# Redesigning a minibinder against a putative glycosyl transferase

The target, a putative glycosyl transferase from Lactobacillales: MIFVTVGTHEQQFDRLIKEVDRLKEENLIQEEVFIQTGYSNYVPKYCKWEKIISYEKMNQFIEESDTIVTHGGPATFMAIIAKGKTPIVVPRQKKFGEHVNDHQMNFCSKISSEGYELSLINDISELQYSLKQEKKTKFYSNNANFLKQLSKIIEDLIV

The starting 91-residue minibinder: MSKEEVIDLLERLLEKLERGGRISREEAEEVNRRFREFVREREGQEEGDIEEFLIDIAGDILYFLASGDQPEEERRLMIEVLRFILEKLRS

A model of the two together, with the target as the first chain:
């Protein structure tokens, strides 16, 4: 199963949702897909979806899914790492009207540079190939190690 | 909501958490609503970008803490990150 989450930000993330739905429509992905769509305008036609899900349901989807695609919010990233998984991350970008700033993109780039394994995608056309790659092994670090480093990561990004 | 009001709110929650208290899901939801209003009022300002980044992370951590499922070490570390964010908001 593939779980896709765009978070709960007020801005749309149609760029990600449309691409996932297109890949399903064209049979370029065969797995069952569930999309948490948030406040996005596009309504999936070929994937299961809900706008908002509980934290318990999000944790369940993260545990049950072989592949997780996320918008790159720190909370969602923490939940995925806590389950020992490597996400595909599509950060929200200001230029597409997906966020008021590029903080998600900058955060995800910093996380990647610190050696946490993730598949970072800024160009949505790359998503198809990332979904076909072999899954990466579990991170060395657990959630506690990530949390110990999180304050330093934040400080580096606001300086 | 003023920056000082956001700081006071976060500090009250932190003091509760540091004493071993818990926040409810309803508390976390209300706090995050207030944080979003604060951020929206400052949209497009340069200092608002840093404040938004810090507030987004703080709000997310508060949702995690409201779930109550964390091992004690992770709970303590999340509280430490919140304290760090509060200090950065004050400076």
């Amino acid at each position: 199963m593939i779980f896709v989450t765009v978070g709960t930000h007020e801005q749309q993330f149609d760029r990600l949702i449309k691409e996932v739905d297109r890949l399903k429509e064209e049979n370029l992905i065969q797995e069952e897909v569930f999309i948490q769509t948030g406040y996005s305008n596009y309504v999936p036609k070929y994937c299961k979806w809900e706008k908002i899900i509980s934290y318990e349901k999000m944790n369940q989807f993260i545990e049950e899914s072989d592949t997780i695609v996320t918008h790159g919010g720190p909370a969602t990233f923490m939940a995925i790492i806590a389950k020992g998984k490597t996400p595909i991350v599509v950060p929200r970008q200001k230029k597409f009207g997906e966020h008021v700033n590029d903080h998600q993109m900058n955060f995800c780039s910093k996380i990647s540079s610190e050696g946490y394994e993730l598949s970072l995608i800024n160009d949505i056309s790359e998503l198809q190939y990332s979904l076909k790659q072999e899954k990466k092994t579990k991170f060395y670090s657990n959630n506690a190690n990530f949390l110990k480093q999180l304050s330093k990561i934040i400080e580096d990004l606001i300086v | 909501m003023s920056k000082e009001e956001v700081i006071d709110l976060l500090e009250r929650l932190l003091e509760k958490l540091e004493r071993g208290g818990r926040i409810s899901r309803e508390e976390a939801e209300e706090v995050n609503r207030r944080f979003r209003e604060f951020v929206r009022e400052r949209e497009g300002q340069e200092e608002g970008d840093i404040e938004e980044f810090l507030i987004d992370i703080a709000g997310d951590i508060l949702y995690f803490l409201a779930s109550g499922d964390q091992p004690e070490e992770e709970r303590r570390l999340m509280i430490e990150v919140l304290r760090f964010i509060l200090e950065k908001l004050r400076s």

Binder helices 3 and 4 lie against a largely nonpolar site that includes the target's P74, A75, F107 and a helical stretch from N143 to E155. At the edges, binder helix 2 forms salt bridges with the target's E10 and E56.

All structures and outcomes here are computed, and none has been confirmed by experiment. Each design is compared with the parent, meaning the best design so far.

## L54S + D60H + F64I + L77T

This design is less likely to bind, by the model, and has no reliable placement on the target. In the parent, the binder's F64 covers target A75 and A79, and its L77 rests against target A144, L147 and K148. Shrinking both may remove needed nonpolar surface, though the effect can't be separated from the changes at the lightly touching L54 and D60.

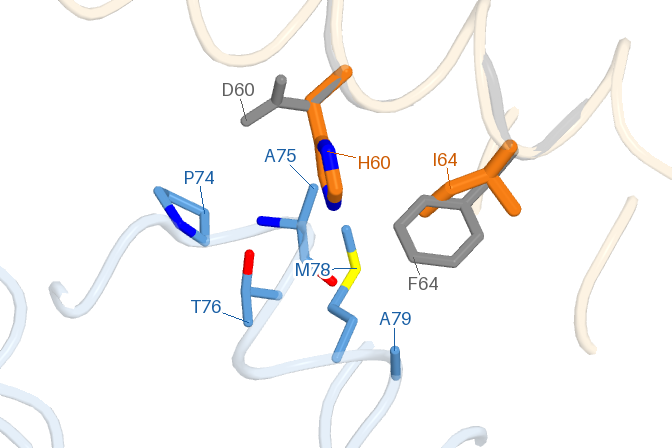
D60H and F64I laid onto the parent's pose near target P74, A75 and A79, with old side chains gray, new ones orange and target residues blue. Throughout, dashed lines are the polar contacts of just the one model drawn; a bond that most other predictions lack is treated as absent in the text.

## R40N + L54M + E74Q + F84H

The calculation disfavors these changes and leaves the pose uncertain. Asparagine cannot reproduce the salt bridge from binder R40 to target E10, and histidine is more polar than the F84 that lies along target S151, I154 and E155. Either could matter, as could altering the binder's E74, which hydrogen-bonds to target N143.

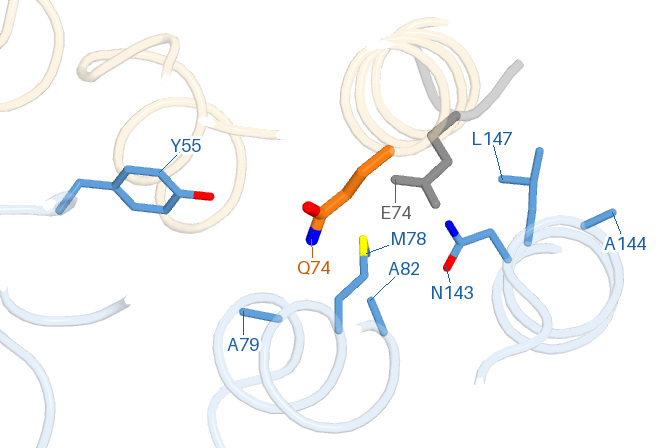
E74Q among target residues including Y55, N143, A144 and L147.

## D49H + I50T + D60I + K88R

The design ranks worse, with no trustworthy complex to inspect. In the parent, binder I50 and K88 both lean on target I158, K88 pairs with target E155, and D49 has a backbone hydrogen bond with target H103. Threonine offers less nonpolar surface at position 50, but no single change can be blamed.

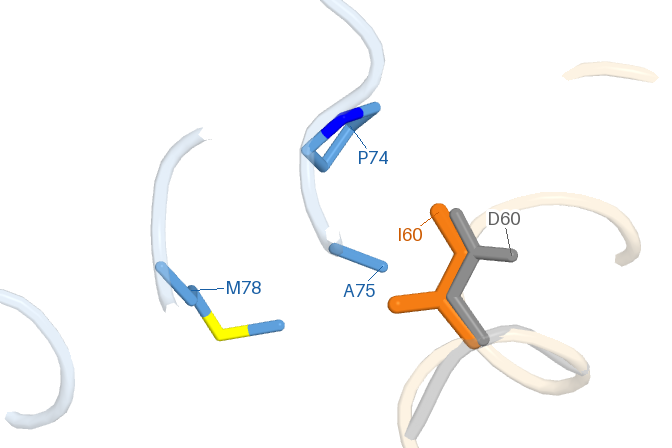
D60I laid onto the parent's pose beside target P74, A75 and M78.

## D56H + E74N + M78L + F84L

These changes are predicted to be tolerated, ranking about level with the parent, which stays. Binder L78 keeps methionine's contact with target L147, and L84 retains target S151 and E155 but not I154. The shorter N74 loses the hydrogen bond to target N143, while H56 only grazes target A75. The pose shifts and binder L54 settles against target I154, so gains may offset losses.

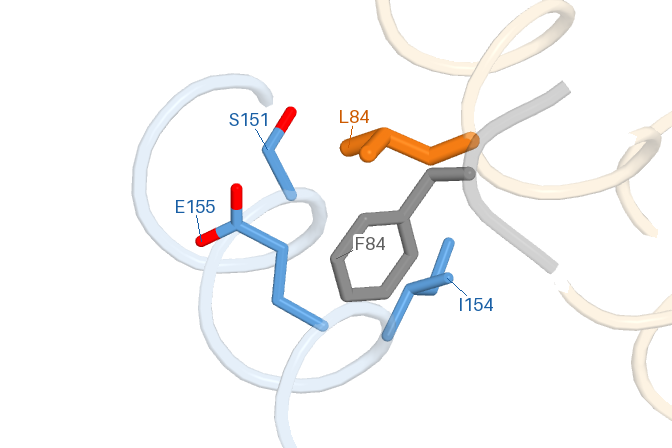
F84L next to target S151, I154 and E155.

## R36Y + E74K

This pair comes out behind in the prediction, and the model cannot place it with confidence. Tyrosine removes the charge that binder R36 pairs with target E10. Lysine reverses the charge at position 74 and cannot accept a hydrogen bond from target N143. Two polar contacts are disturbed at once, so their shares are unknown.

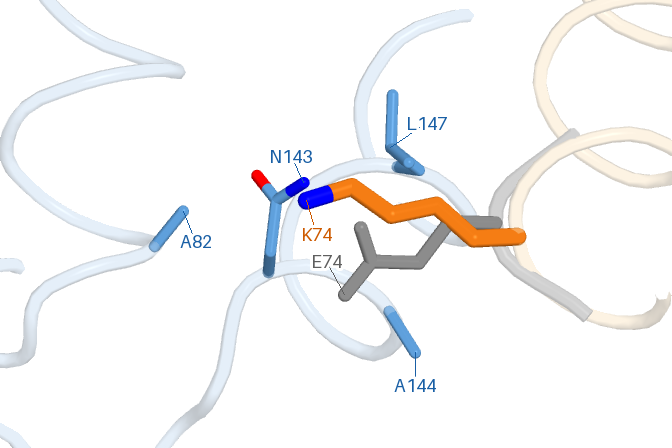
E74K laid onto the parent's pose near target N143, A144 and L147.

## R36N + L54I + I61V + E74R

The set is predicted to be damaging and yields no dependable pose. Again the binder gives up the arginine facing target E10 and puts a positive charge by target N143. L54I and I61V look milder, since those residues make little or no target contact, but they could affect the binder's own packing.

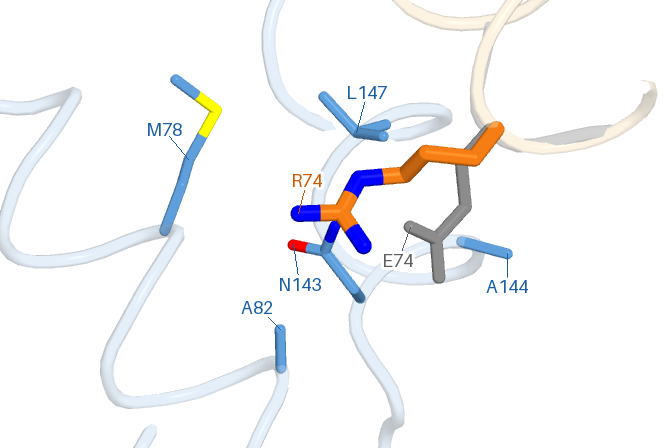
E74R laid onto the parent's pose near target M78, N143 and L147.

## R40K + D49Y + F64W + F84L

This design is more likely to bind, by the model, and becomes the parent. In a shifted pose, binder W64 keeps target A75 and trades A79 for Y55 and F146, aromatic neighbors well suited to a broad indole ring. Y49 lies against target H103, replacing a backbone hydrogen bond. K40 touches target V100 instead of pairing with E10, and L84 keeps target S151 and E155.

The binder also loses its salt bridge from K88 to target E155. Better aromatic packing may outweigh the lost charge pairs, but the four changes share the credit.

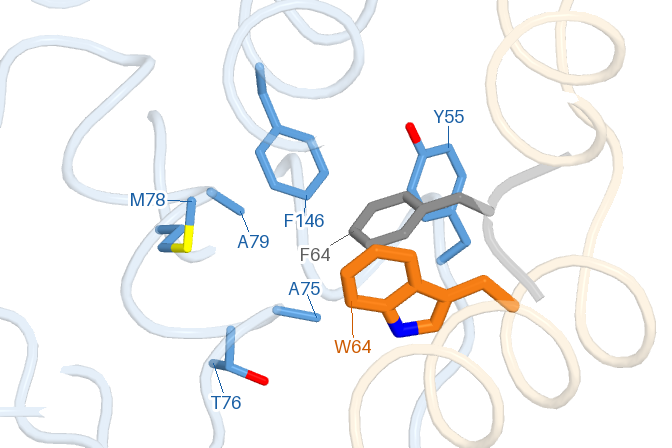
F64W among target residues including Y55, A75 and F146.

## E47P + E73R

The pair ranks worse than the new parent. Binder R73 reaches target A144 but brings its positive charge close to target K148, which the original glutamate only brushed. Repulsion is a plausible cost, and binder V81 also loses target L150. Position 47 has no lasting target contact either way, though proline could constrain its loop.

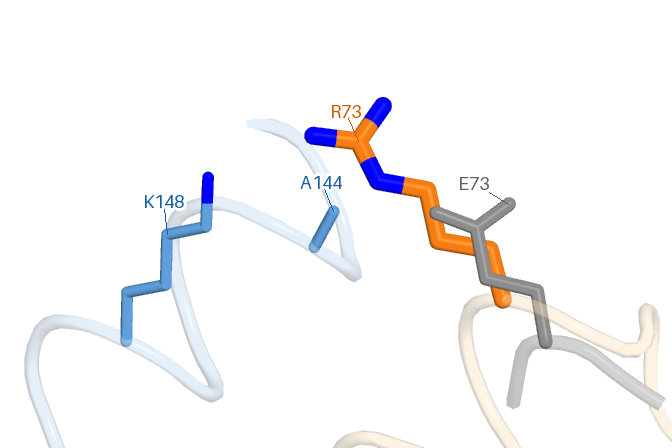
E73R beside target A144 and K148.

## D60T + Q70V

The calculation strongly favors this design, and it takes over as the parent. The partners stay the same: binder position 60 touches target A75, and loop position 70 touches target Y55. Threonine probably spares the cost of burying a charge against alanine, while valine offers the tyrosine ring a nonpolar surface. Neither change is tested alone.

Elsewhere, binder F53 gains target I111, D56 gains target F107, and D69 gains target Y55.

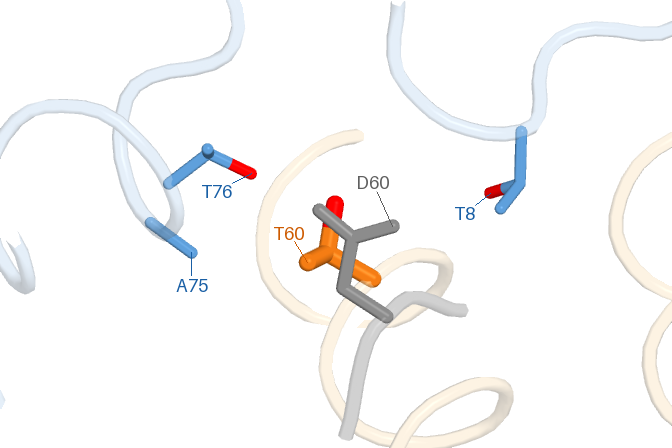
D60T near target T8, A75 and T76.

## I50V + V81S

These changes are disfavored by the calculation. Binder V50 still reaches target L157 and V159, as isoleucine does. S81 exchanges a nonpolar contact with target L150 for a hydrogen bond to target S151, possibly a poor trade between two helix faces. The binder's E52 and D56 also slip off target F107, and its F53 leaves target I111.

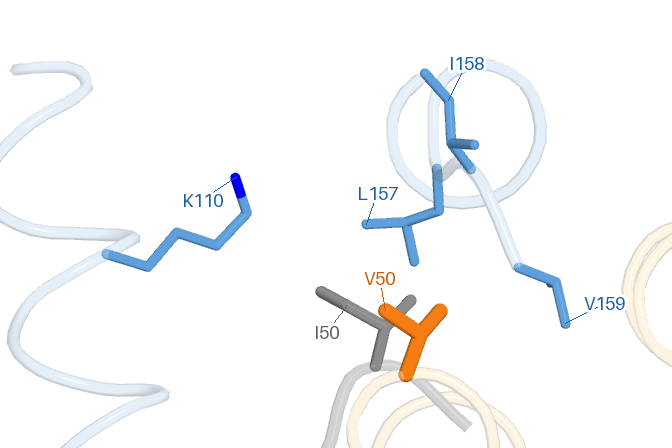
I50V near target L157, I158 and V159.

## E29D + I50E + Y63T + D69I

The design falls far behind in the prediction, and its pose moves. Binder E29 and Y63 both hydrogen-bond to target Y39 in the parent, and their shorter replacements no longer do. I69 drops out of contact, giving up aspartate's hydrogen bonds to target S54 and the backbone of Y55 and E56. E50 puts a charge against the target's nonpolar L157 and V159. Several losses probably add up.

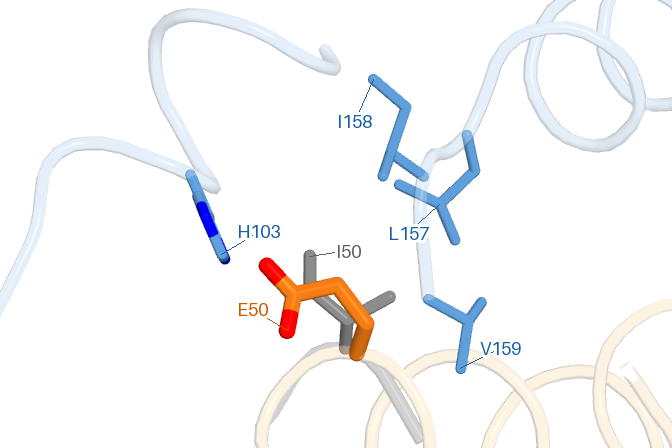
I50E near target L157, I158 and V159, with the parent laid onto the new pose.

## I61L + W64F

Despite looking conservative, this pair ranks far worse. Binder F64 keeps target Y55 and M58 but loses A75 and F146, suggesting that the pocket needs tryptophan's larger ring. Position 61 merely skims the target before and after, moving from L150 to L147, though leucine might also alter packing within the binder.

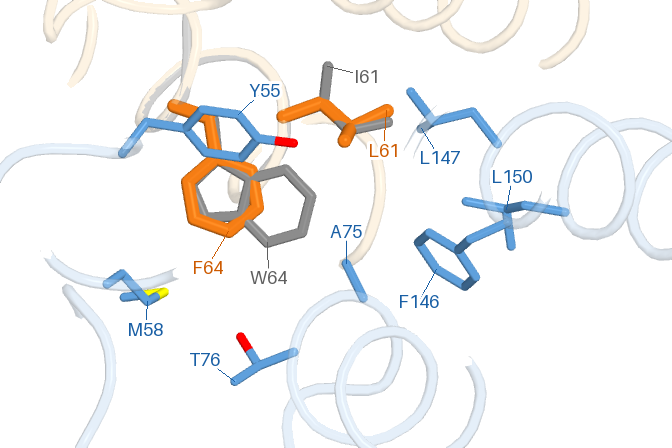
W64F and I61L among target residues including Y55, M58, A75, F146 and L150.

## R36G + E80R

The prediction is essentially unchanged, and the parent is kept. Glycine gives up the contacts of binder R36 with target H9 and E10, while R80 forms a new salt bridge with target E155. The two effects could cancel, or both could be small.

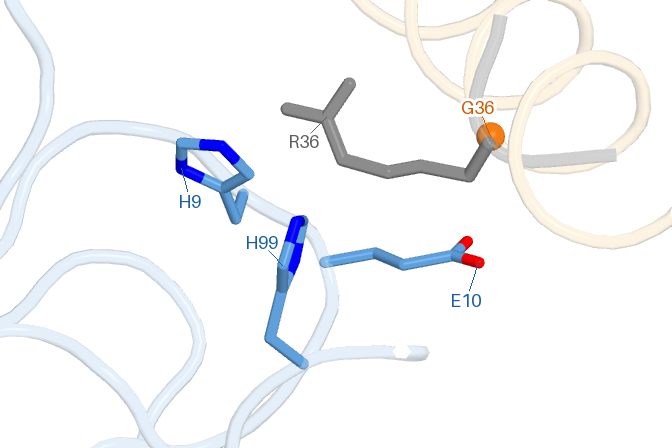
R36G near target H9, E10 and H99.

## I61H + E73D

By the model, this design is less likely to bind. Binder H61 brings a polar ring within grazing distance of the target's nonpolar A75, L147 and L150, and D73 loses a faint contact with target A144. The histidine may disturb the seating of helix 3, since binder F53, L54 and D56 lose target I111, L157 and F107, respectively.

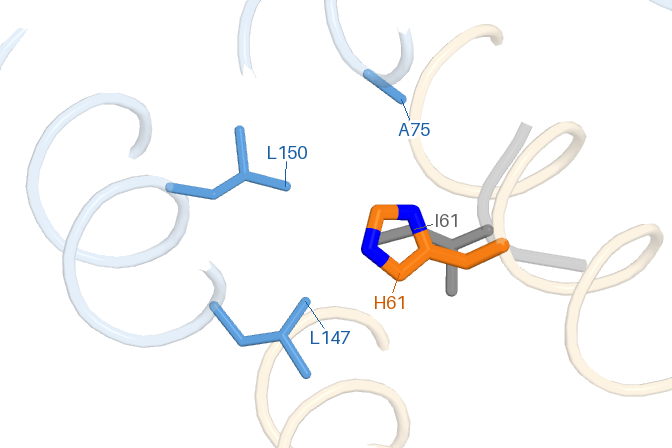
I61H near target A75, L147 and L150.

## I50T + T60E + W64F + L84F

The combination comes out behind the parent in the prediction. Binder E60 gains hydrogen bonds to target T76 and the backbone of A75 and T76, but returns a charge to that spot. F64 again misses target F146, T50 swaps target L157 and V159 for I158, and F84 swaps target S151 for I154. The new hydrogen bonds apparently fall short of covering the other costs.

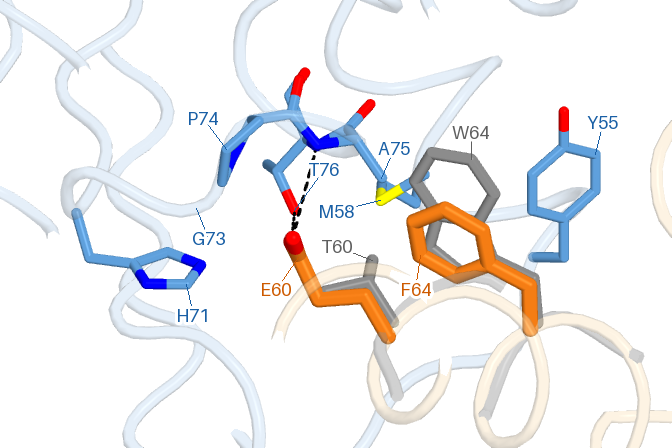
W64F and T60E near target Y55, M58, A75 and T76.

## R25I + F53I + D56T + K88T

These changes are predicted to be severely damaging. Binder F53 spans target P74, F107, K110, I111 and L157, whereas isoleucine reaches only F107 and L157. T56 loses the hydrogen bond to target H9. T88 touches just target I158, without lysine's hydrogen bonds to the backbone of E155 and L157. R25 has little contact to lose, so the other three changes are likelier causes.

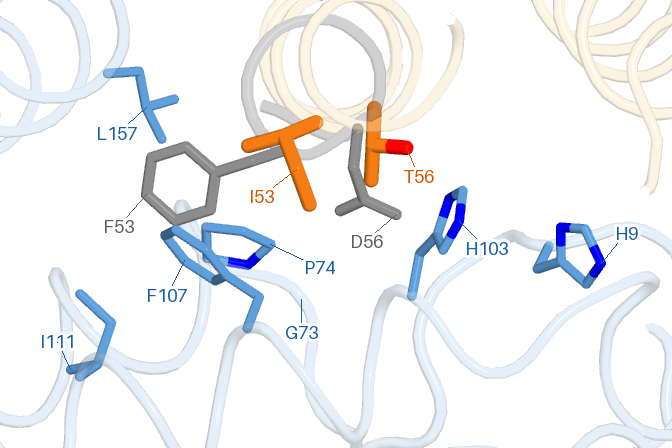
F53I and D56T among target residues including H9, P74, F107, I111 and L157.

## V31T + R36G

The design ranks about the same, so neither change is carried forward. Binder position 31 stays clear of the target, and glycine again removes the contacts with target H9 and E10. With no new salt bridge to compensate this time, R36 appears dispensable in this parent.

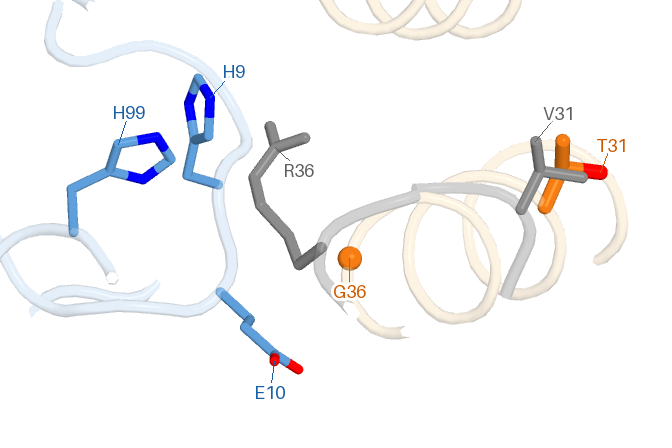
R36G and V31T, with target H9, E10 and H99 drawn.

## E74L + K88Y

The calculation strongly disfavors this pair. Binder L74 cannot make glutamate's hydrogen bonds to target Y55 and N143, and sits against target Y140, N143 and A144 instead. Y88 touches target L157 and I158 but loses lysine's backbone hydrogen bonds. The pose shifts and binder E29 loses its bond to target Y39, suggesting that polar contacts on helix 4 help position the whole binder.

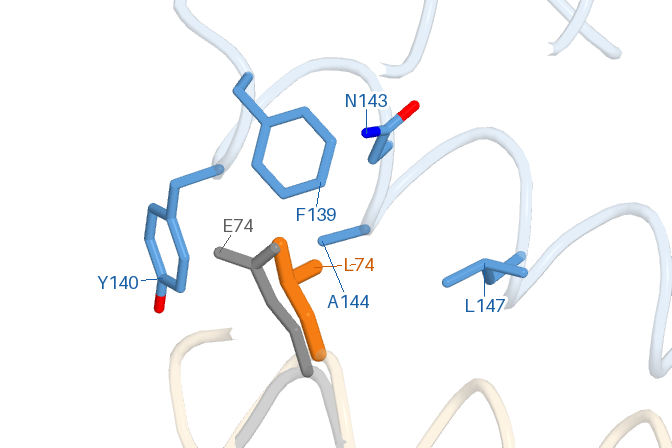
E74L near target Y140, N143 and A144, with the parent laid onto the new pose.

## The final design

The best design carries R40K + D49Y + D60T + F64W + Q70V + F84L. It ranks far better than the start and has a confidently predicted interface.

Its sequence: MSKEEVIDLLERLLEKLERGGRISREEAEEVNRRFREFVKEREGQEEGYIEEFLIDIAGTILYWLASGDVPEEERRLMIEVLRLILEKLRS

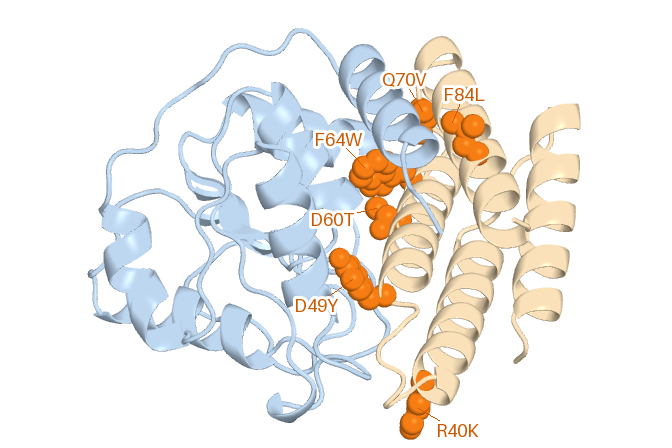
The final complex, with the target pale blue, the binder pale orange and side chains that differ from the start shown as orange spheres.

## What this target wants

The predictions favor large aromatics on binder helix 3: W64 against target Y55, M58, A75 and F146, and F53 against target P74, F107 and I111, with Y49 nearby on target H103. They also favor small, uncharged side chains facing target A75 and Y55, as with binder T60 and V70. The best design keeps nonpolar residues at binder positions 50, 54, 57, 61, 77, 78 and 81.

Around that core, the model prefers to retain hydrogen-bonding residues: binder E29 and Y63 to target Y39, D56 to target H9, D69 to target S54 through E56, E74 to target Y55 and N143, and K88 to the backbone of target E155 and L157. Binder R36 appears optional.

The predictions argue against shrinking the aromatic anchors, putting charged or polar groups into the nonpolar patches, placing a positive charge near target K148, or exchanging those hydrogen-bonding residues for nonpolar ones. Because every design combines changes, these preferences are inferences from patterns, not isolated effects.